Biochemist: The target is a bacterial DapH/DapD/GlmU-related protein.

Target sequence: NFIKIGKRSNIQDLSTVHVWHREFDKKGKLRDAGFPTIIGDDVTIGHNCVIHACVIKNRVLIGMNAVIMDNALIEEDSIVGAGSVVTKGKKFPPRSLILGNPAKFVRELNDEEVSFLKQSALNYVDFKNEFLKDL

Starting binder: MRVEAKRDGDYVTLKLISDDGHEESSMEVPAEEDEDGDVVVSAKDSKGNTASAVLDADDRLSSAIVIDKNGRVLV

Computed backbone of the complex, before any changes:
């Protein structure tokens, strides 16, 4: 399986991104197809997160110390609060504020919150560009 | 900044505490338990900051977030 990361997305220090590998039986037939990790555009993943075999759509903010488990789906324009654990197979619709262990839908994001999610990713692009200047 | 949350019966008090330890705001919201016994609350202070928290069945603060009036996550 594979890891895909979209444009302008960033993954901060100490975070781990991993996939669920394929498994085959003794006859060589596929027993478990596994699952890739797919991260969309303009995603920010905070420090010390575990991102495992899940789908994170565009403009999602994952707070520090969060865990996103196998086959979870975080739709566009959502925020996962720091320290939250999105358990296996859990799916959240667009514009979700997600908190807890196990993580729960708290409320729909307002327009200002959605607008800031893209700006957050752009801010990290600017910071990276300034850091990479070799003067 | 951090969030303090304390349940007192049918209500949860949410406090926003500055980095130097001063209370910036205090909000009181109804406590409504979900099927797991958790309480999920959100409240906005007079400055437009929205605090959200999950308290578990033992009334312990499980997770919290503060988002300012412009949509920026503060905590």

All structures and binding effects here are computed rather than measured, so they may be mistaken.

How would you rate S52Y with A64D? On neighbouring binder strands, Ser52 grazes target Leu97, Leu99, Val106 and Arg107, and Ala64 grazes Leu99.

Structural biologist: Harmful, by the prediction, so the starting design remains the incumbent. Tyr52 packs against target Leu97 and Leu99 and hydrogen-bonds to Arg107, while Asp64 makes a backbone hydrogen bond with Ala82. But binder Ile65 loses target Leu97, so the new contacts may come at the expense of existing packing.

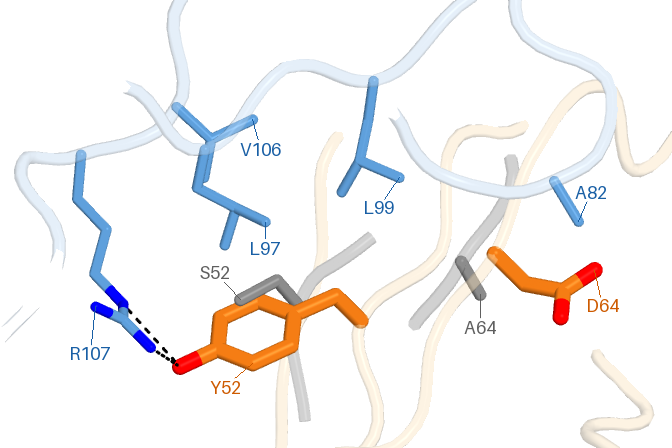
S52Y and A64D near target Ala82, Leu97, Leu99, Val106 and Arg107, with old side chains gray, new ones orange and target residues blue. Here and below, any dashes link polar atoms that lie close in one sampled model; the discussion ignores those that don't recur across predictions.

Biochemist: What happens to binding with V54W and G71F? The binder's strand residue Val54 rests on target Leu99, and its loop residue Gly71 skims Glu112, Glu113 and Phe116.

Structural biologist: Predicted binding deteriorates sharply. The variant has no reliable placement on the target. Either large ring could be too bulky for its site.

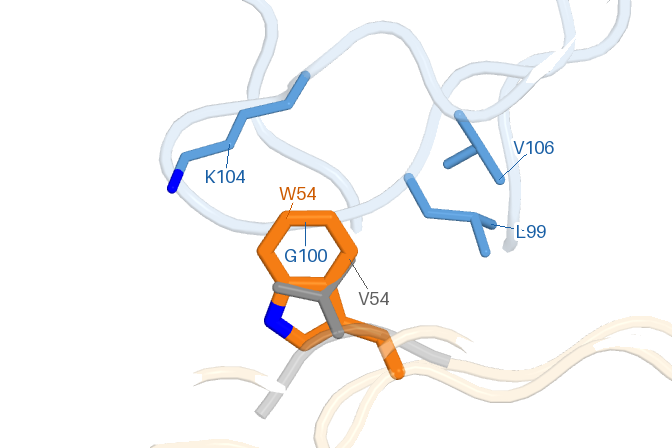
V54W beside target Leu99, Gly100, Lys104 and Val106.

Biochemist: Would binding suffer with D36Y and S63W? Binder Asp36, in a loop, forms a salt bridge with target Lys104. Ser63, on a strand, hydrogen-bonds to the target's Ala82 backbone and touches Leu99.

Structural biologist: Yes, it is predicted to suffer. Trp63 keeps those contacts and spreads over target Gly83, Ser84, Gly100 and Asn101. However, Tyr36 makes no lasting contact, and binder Asp38 stops packing against Lys104. Wider coverage apparently doesn't make up for a weaker hold on that lysine.

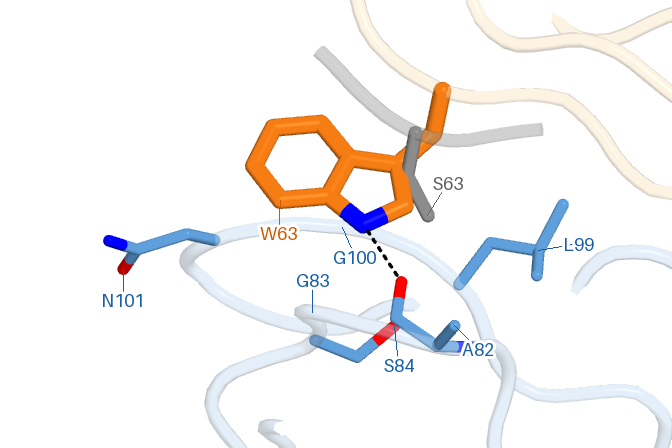
S63W among target Ala82, Gly83, Ser84, Leu99, Gly100 and Asn101.

Biochemist: True or false: a variant with D38N and S42F binds about as well as the incumbent? The binder's loop residue Asp38 packs and pairs its charge with target Lys104, while Ser42, on a strand, brushes Val106 and Arg107.

Structural biologist: False; predicted binding is far worse, with no dependable pose. Asparagine gives up the charge without adding a nonpolar surface, and phenylalanine may crowd Arg107. I can't separate the two effects.

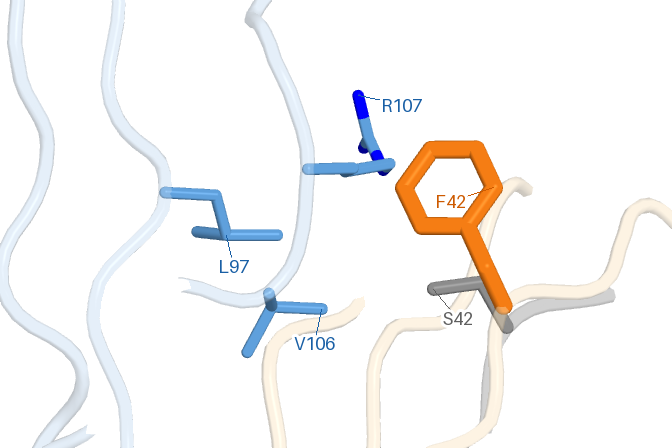
S42F near target Leu97, Val106 and Arg107, with the variant overlaid on the earlier design's pose.

Biochemist: Keep, cut or indifferent on S52E with R72D? Binder Ser52 lies lightly against the target's leucines, Val106 and Arg107, and the loop residue Arg72 leans on Phe116 in a target helix.

Structural biologist: Cut; modelled binding worsens greatly. Glu52 gains a salt bridge with target Arg107 and Asp72 still touches Phe116, though binder Asp38 loses its packing on Lys104. The contacts hardly explain so large a drop. Both replacements for Ser52 are larger, so space there may be limited.

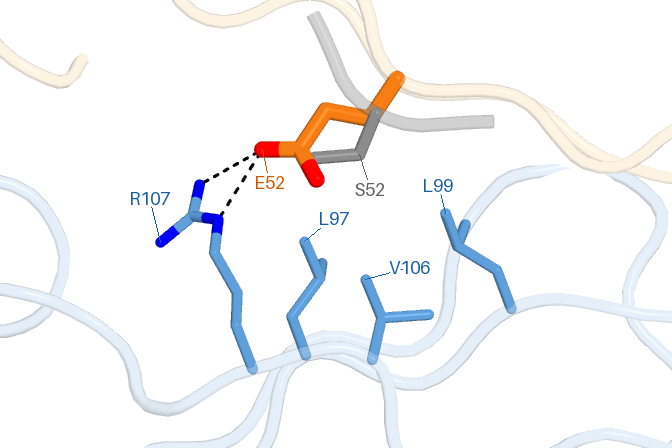
S52E near target Leu97, Leu99, Val106 and Arg107.

Biochemist: Tighter or looser after D34W and D36W? Both binder aspartates form salt bridges with target Lys104.

Structural biologist: Much looser, the prediction says, and no convincing pose emerges. Replacing both carboxylates with bulky rings probably strips the loop of much of its attraction to the lysine.

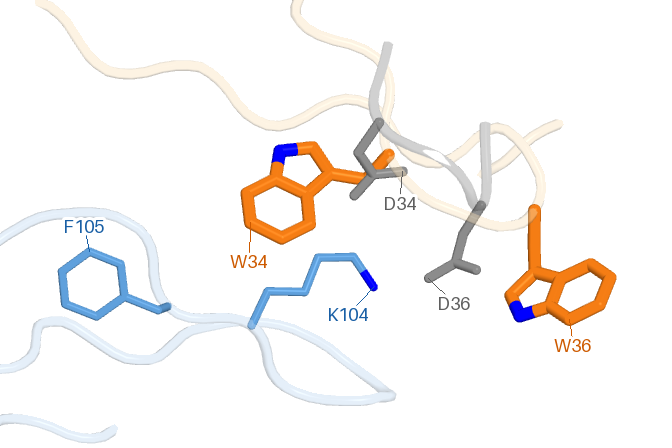
D34W and D36W near target Lys104 and Phe105.

Biochemist: How do you rate M27I with D38F? The binder's strand residue Met27 has no regular target contact, and Asp38 has its packing and salt bridge with Lys104.

Structural biologist: Beneficial, as predicted, so this variant becomes the incumbent. Ile27 stays off the target, while Phe38 packs against Pro102 and Lys104. Binder Val40 now reaches Lys104 too, Ser42 hydrogen-bonds to target Arg107, and Ser62 to the Asn101 backbone. The ring plausibly suits the proline and the lysine's hydrocarbon stem while the remaining aspartates meet its charge, though Ile27 could contribute indirectly.

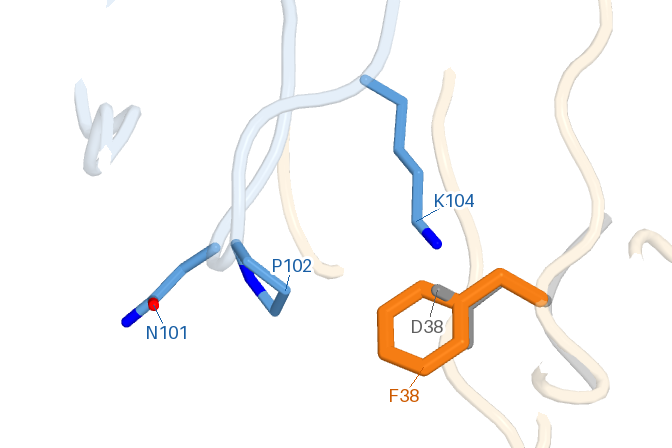
D38F beside target Asn101, Pro102 and Lys104.

Biochemist: What do I65T and G71S do to binding? The binder's strand residue Ile65 sits on target Leu97 and Leu99, and Gly71 skims the target helix.

Structural biologist: Binding is expected to deteriorate. Ser71 now presses on target Glu112, Glu113 and Phe116, but Thr65 loses Leu97. A shorter, polar side chain is probably a poor partner for those leucines, and giving up glycine may also strain the loop.

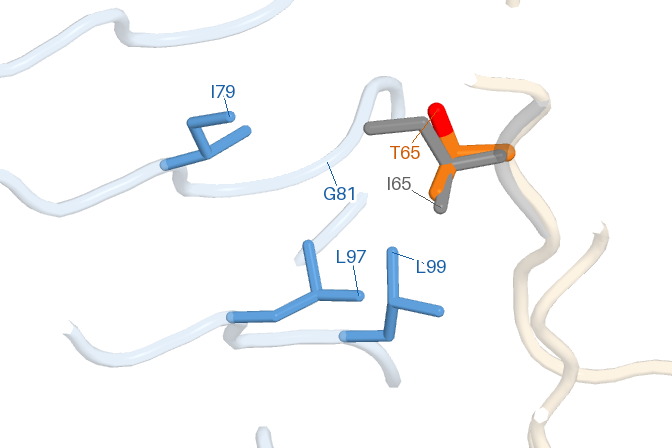
I65T near target Ile79, Gly81, Leu97 and Leu99.

Biochemist: Would A53F with N70M hurt binding? Binder Ala53, on a strand, only grazes target Leu99, and Asn70, in a loop, grazes Glu112 and Phe116.

Structural biologist: Yes, in the prediction it does. Neither new side chain gets a better grip, while binder Val40 loses target Lys104 and binder Val73 loses Leu61. The added bulk may shift the binder slightly out of place.

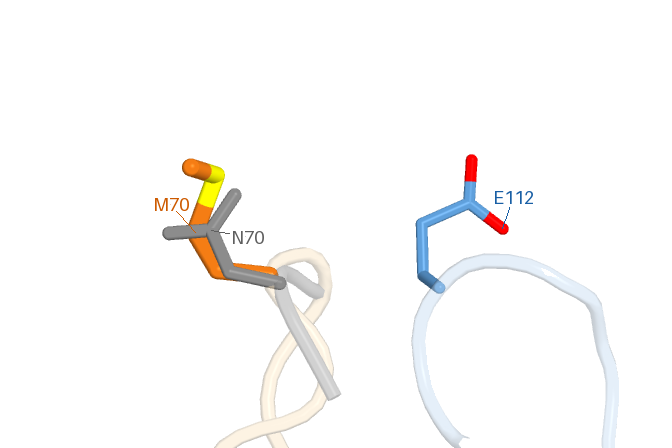
N70M near target Glu112.

Biochemist: My claim is that D34Q with R72M binds about as well as the incumbent. Binder Asp34 pairs with target Lys104, and Arg72 lies on Phe116. True or false?

Structural biologist: True, they are predicted to be about equal, and the incumbent stays. Gln34 loses the salt bridge, and Met72 keeps the Phe116 contact. That suggests Asp34 is dispensable while Asp36 remains, and that position 72 needs no positive charge.

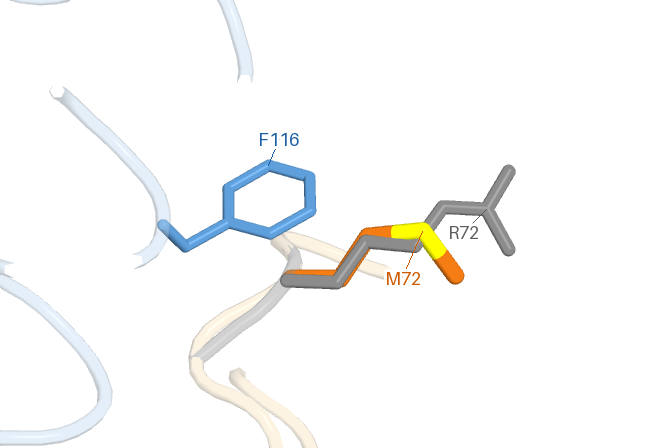
R72M beside target Phe116.

Biochemist: What's your call on V41T with G71L? The binder's strand residue Val41 just brushes target Val106, and Gly71 skims Glu112, Glu113 and Phe116.

Structural biologist: Cut; computed binding worsens. Thr41 still only brushes Val106, although Leu71 packs against target Glu112 and Phe116 and binder Ser42 against Arg107. Every variant replacing Gly71 fares worse, so the loop may need glycine's backbone freedom, but each carries another mutation too.

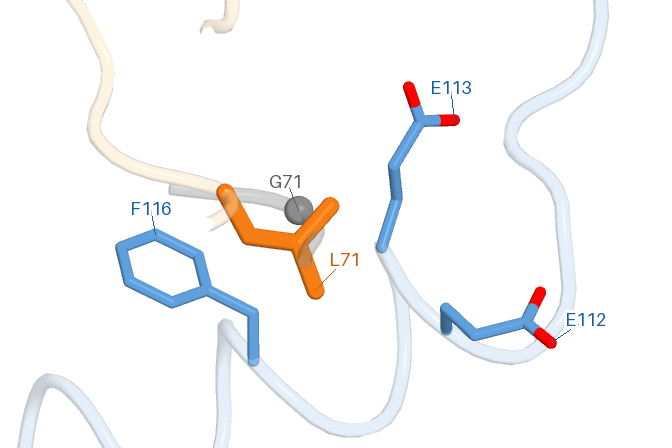
G71L near target Glu112, Glu113 and Phe116.

Biochemist: Tighter or looser with K69P and R72E? In the binder loop, Lys69 has slight contact with target Glu112, and Arg72 rests on Phe116.

Structural biologist: Neither, really, in the prediction, so nothing is carried forward. Pro69 remains marginal and Glu72 still lies on Phe116. Even charge reversal seems tolerated, which makes Glu52, or aspartate's shortness, a likelier cause of the drop with S52E and R72D.

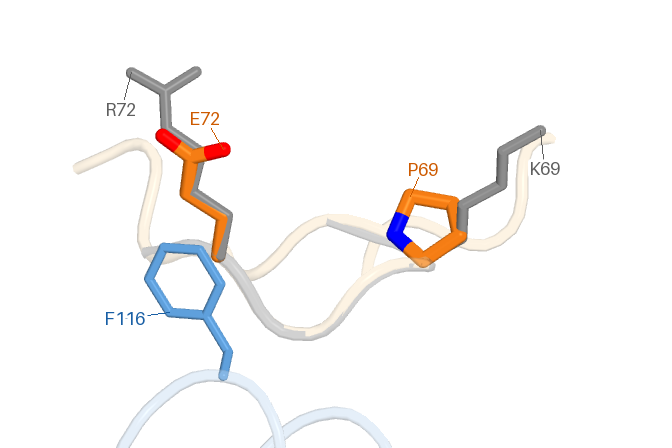
R72E and K69P, shown with target Phe116.

Biochemist: Rate D36E with N70Q. Binder Asp36 bridges to target Lys104, and Asn70 grazes Glu112 and Phe116.

Structural biologist: Most likely neutral for predicted binding, leaving the incumbent in place. Glu36 keeps the salt bridge and Gln70 stays peripheral. Each mutation lengthens a side chain while preserving its chemistry, which these loops appear to accommodate.

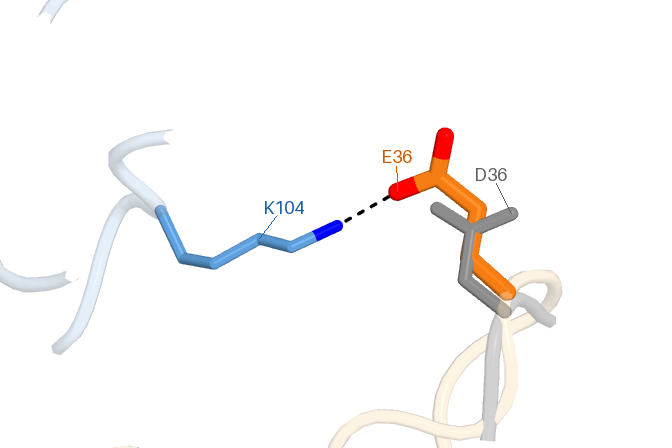
D36E beside target Lys104.

Biochemist: What happens with D36P and I65V? Binder Asp36 has that salt bridge, and Ile65 covers target Leu97 and Leu99.

Structural biologist: Modelled binding deteriorates. Val65 still touches both leucines, but Pro36 leaves the target, and binder Glu35 pairs with Lys104 instead. Binder Phe38 loses Pro102, Val40 loses Lys104, and Ser42 loses its hydrogen bond to Arg107. Proline may reshape the loop enough to unsettle its neighbours.

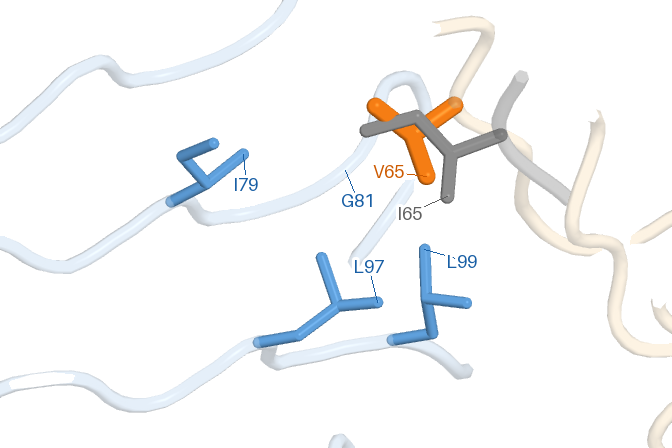
I65V near target Ile79, Gly81, Leu97 and Leu99.

Biochemist: Would binding suffer from A53M and S62E? Binder Ala53 grazes target Leu99, and the strand residue Ser62 hydrogen-bonds to the target's Asn101 backbone.

Structural biologist: Yes, it is expected to. Met53 gains nothing, while Glu62 keeps the hydrogen bond and packs against target Gly100 and Asn101. Yet binder Phe38 loses Pro102, and Ser42 and Ser63 lose their bonds to target Arg107 and Ala82. Either longer side chain could be nudging the binder aside.

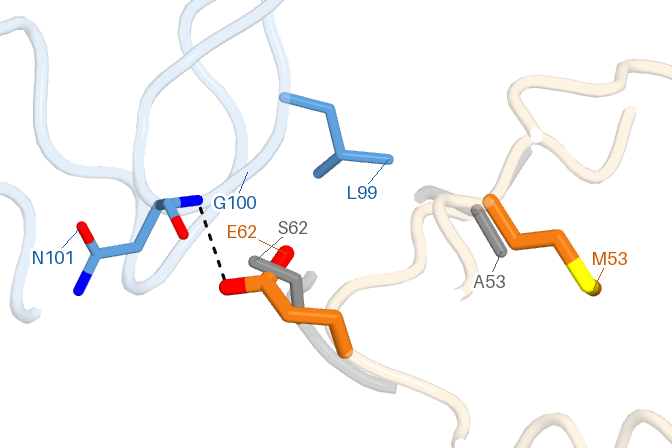
S62E and A53M near target Leu99, Gly100 and Asn101.

Biochemist: True or false: D36S with R72K matches the incumbent? Binder Asp36 pairs with target Lys104, and Arg72 touches Phe116.

Structural biologist: False; the variant is predicted to bind worse. Lys72 preserves the Phe116 contact, but Ser36 has no lasting partner. Since position 72 tolerates methionine and glutamate, I suspect the lost salt bridge. Every variant without an acid at 36 has fallen behind.

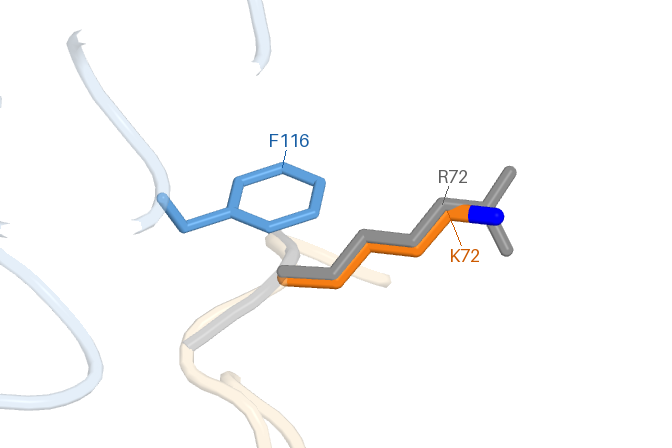
R72K beside target Phe116.

Biochemist: Keep or cut S62A with I65V? Binder Ser62 bonds to the target's Asn101 backbone, and Ile65 sits on Leu97 and Leu99.

Structural biologist: Cut; predicted binding is far worse. Ala62 loses contact with the target, while Val65 still reaches both leucines. The other I65V variant drops less, which points toward position 62, though thinner packing by valine may add to the loss.

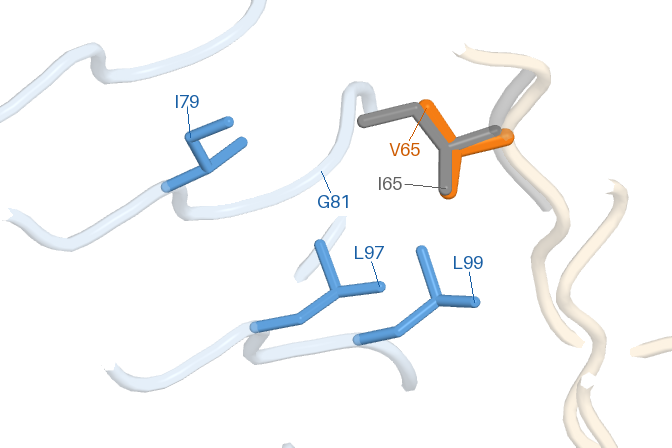
I65V shown with target Ile79, Gly81, Leu97 and Leu99.

Biochemist: Tighter or looser after V40I and S62T? The binder's strand residue Val40 packs against target Lys104 and Val106, and Ser62 has its hydrogen bond to Asn101.

Structural biologist: Tighter, as modelled, and this variant is the new incumbent. Ile40 keeps the same partners and may fill the space better. Thr62 trades the hydrogen bond for packing on target Gly100 and Asn101. So position 62 may need a compact contact with that loop more than the bond itself, but neither mutation can take sole credit.

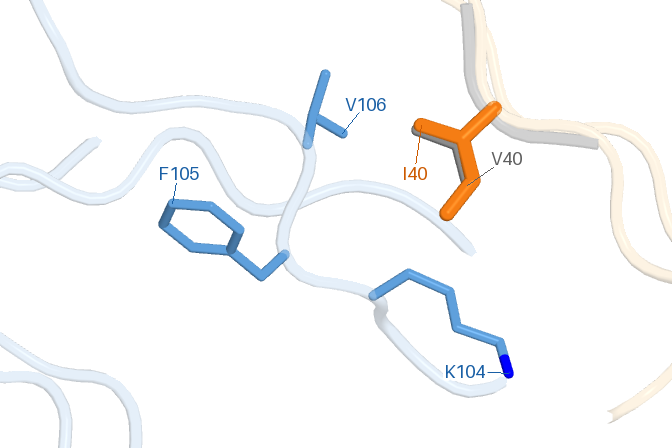
V40I beside target Lys104, Phe105 and Val106.

Biochemist: How would you rate A51L with V73P? The binder's strand residue Ala51 makes no consistent target contact, and its loop residue Val73 touches target Leu61.

Structural biologist: Beneficial in the prediction, so both mutations join the incumbent. Leu51 stays off the target, while Pro73 packs against Phe116 in place of Leu61. Proline may stiffen the loop and offer its ring to the aromatic side chain, and leucine could help within the binder's own fold.

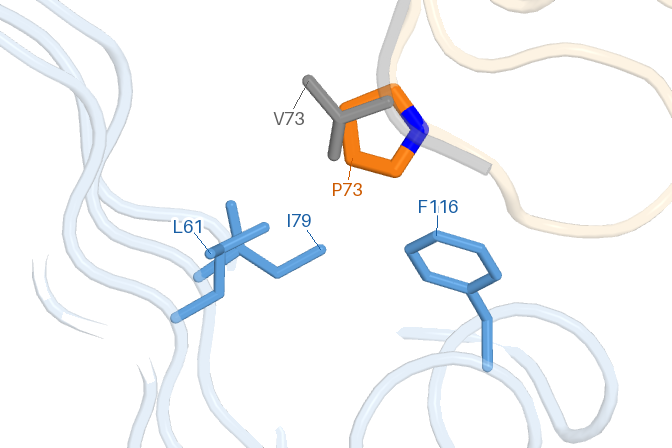
V73P near target Leu61, Ile79 and Phe116.

Biochemist: Which design comes out best overall?

Structural biologist: That one, carrying M27I, D38F, V40I, A51L, S62T and V73P. It is predicted to bind far better than the starting design, with a confidently modelled interface.

Final binder: MRVEAKRDGDYVTLKLISDDGHEESSIEVPAEEDEDGFVIVSAKDSKGNTLSAVLDADDRLTSAIVIDKNGRPLV

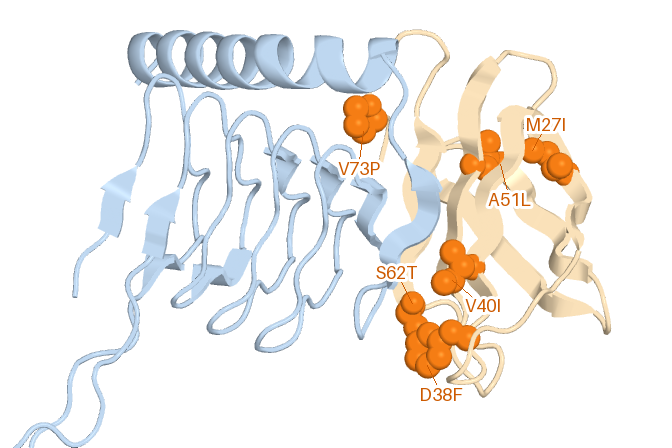
The whole final complex, with the target pale blue, the binder pale orange and the side chains that differ from the start as orange spheres.

Biochemist: So what does this target want from a binder?

Structural biologist: The predictions favor meeting target Lys104 with both charge and nonpolar packing: an acid at binder position 36, phenylalanine at 38 reaching Pro102, and isoleucine at 40 reaching Val106. Binder Asp34 adds a salt bridge but seems replaceable.

Target Leu97 and Leu99 appear to suit medium-sized aliphatic side chains, with binder Ile65 on both and Val54 on Leu99. Compact hydroxyl-bearing residues are favored around them: binder Ser42 at target Arg107, Thr62 against Gly100 and Asn101, and Ser63 at Ala82 and Ser84. On the target helix, binder Ile67 meets Glu113, while Pro73 and a fairly long side chain at 72, of any charge, cover Phe116.

The predictions argue against removing the acid at 36, shrinking Ile65, putting alanine or glutamate at 62, replacing Gly71, or adding bulk at 42, 52, 53, 54 or 63. All mutations come in pairs, so these preferences are inferences. Above all, the predictions favor preserving existing contacts, because a side chain that touches more of the target often comes with losses elsewhere.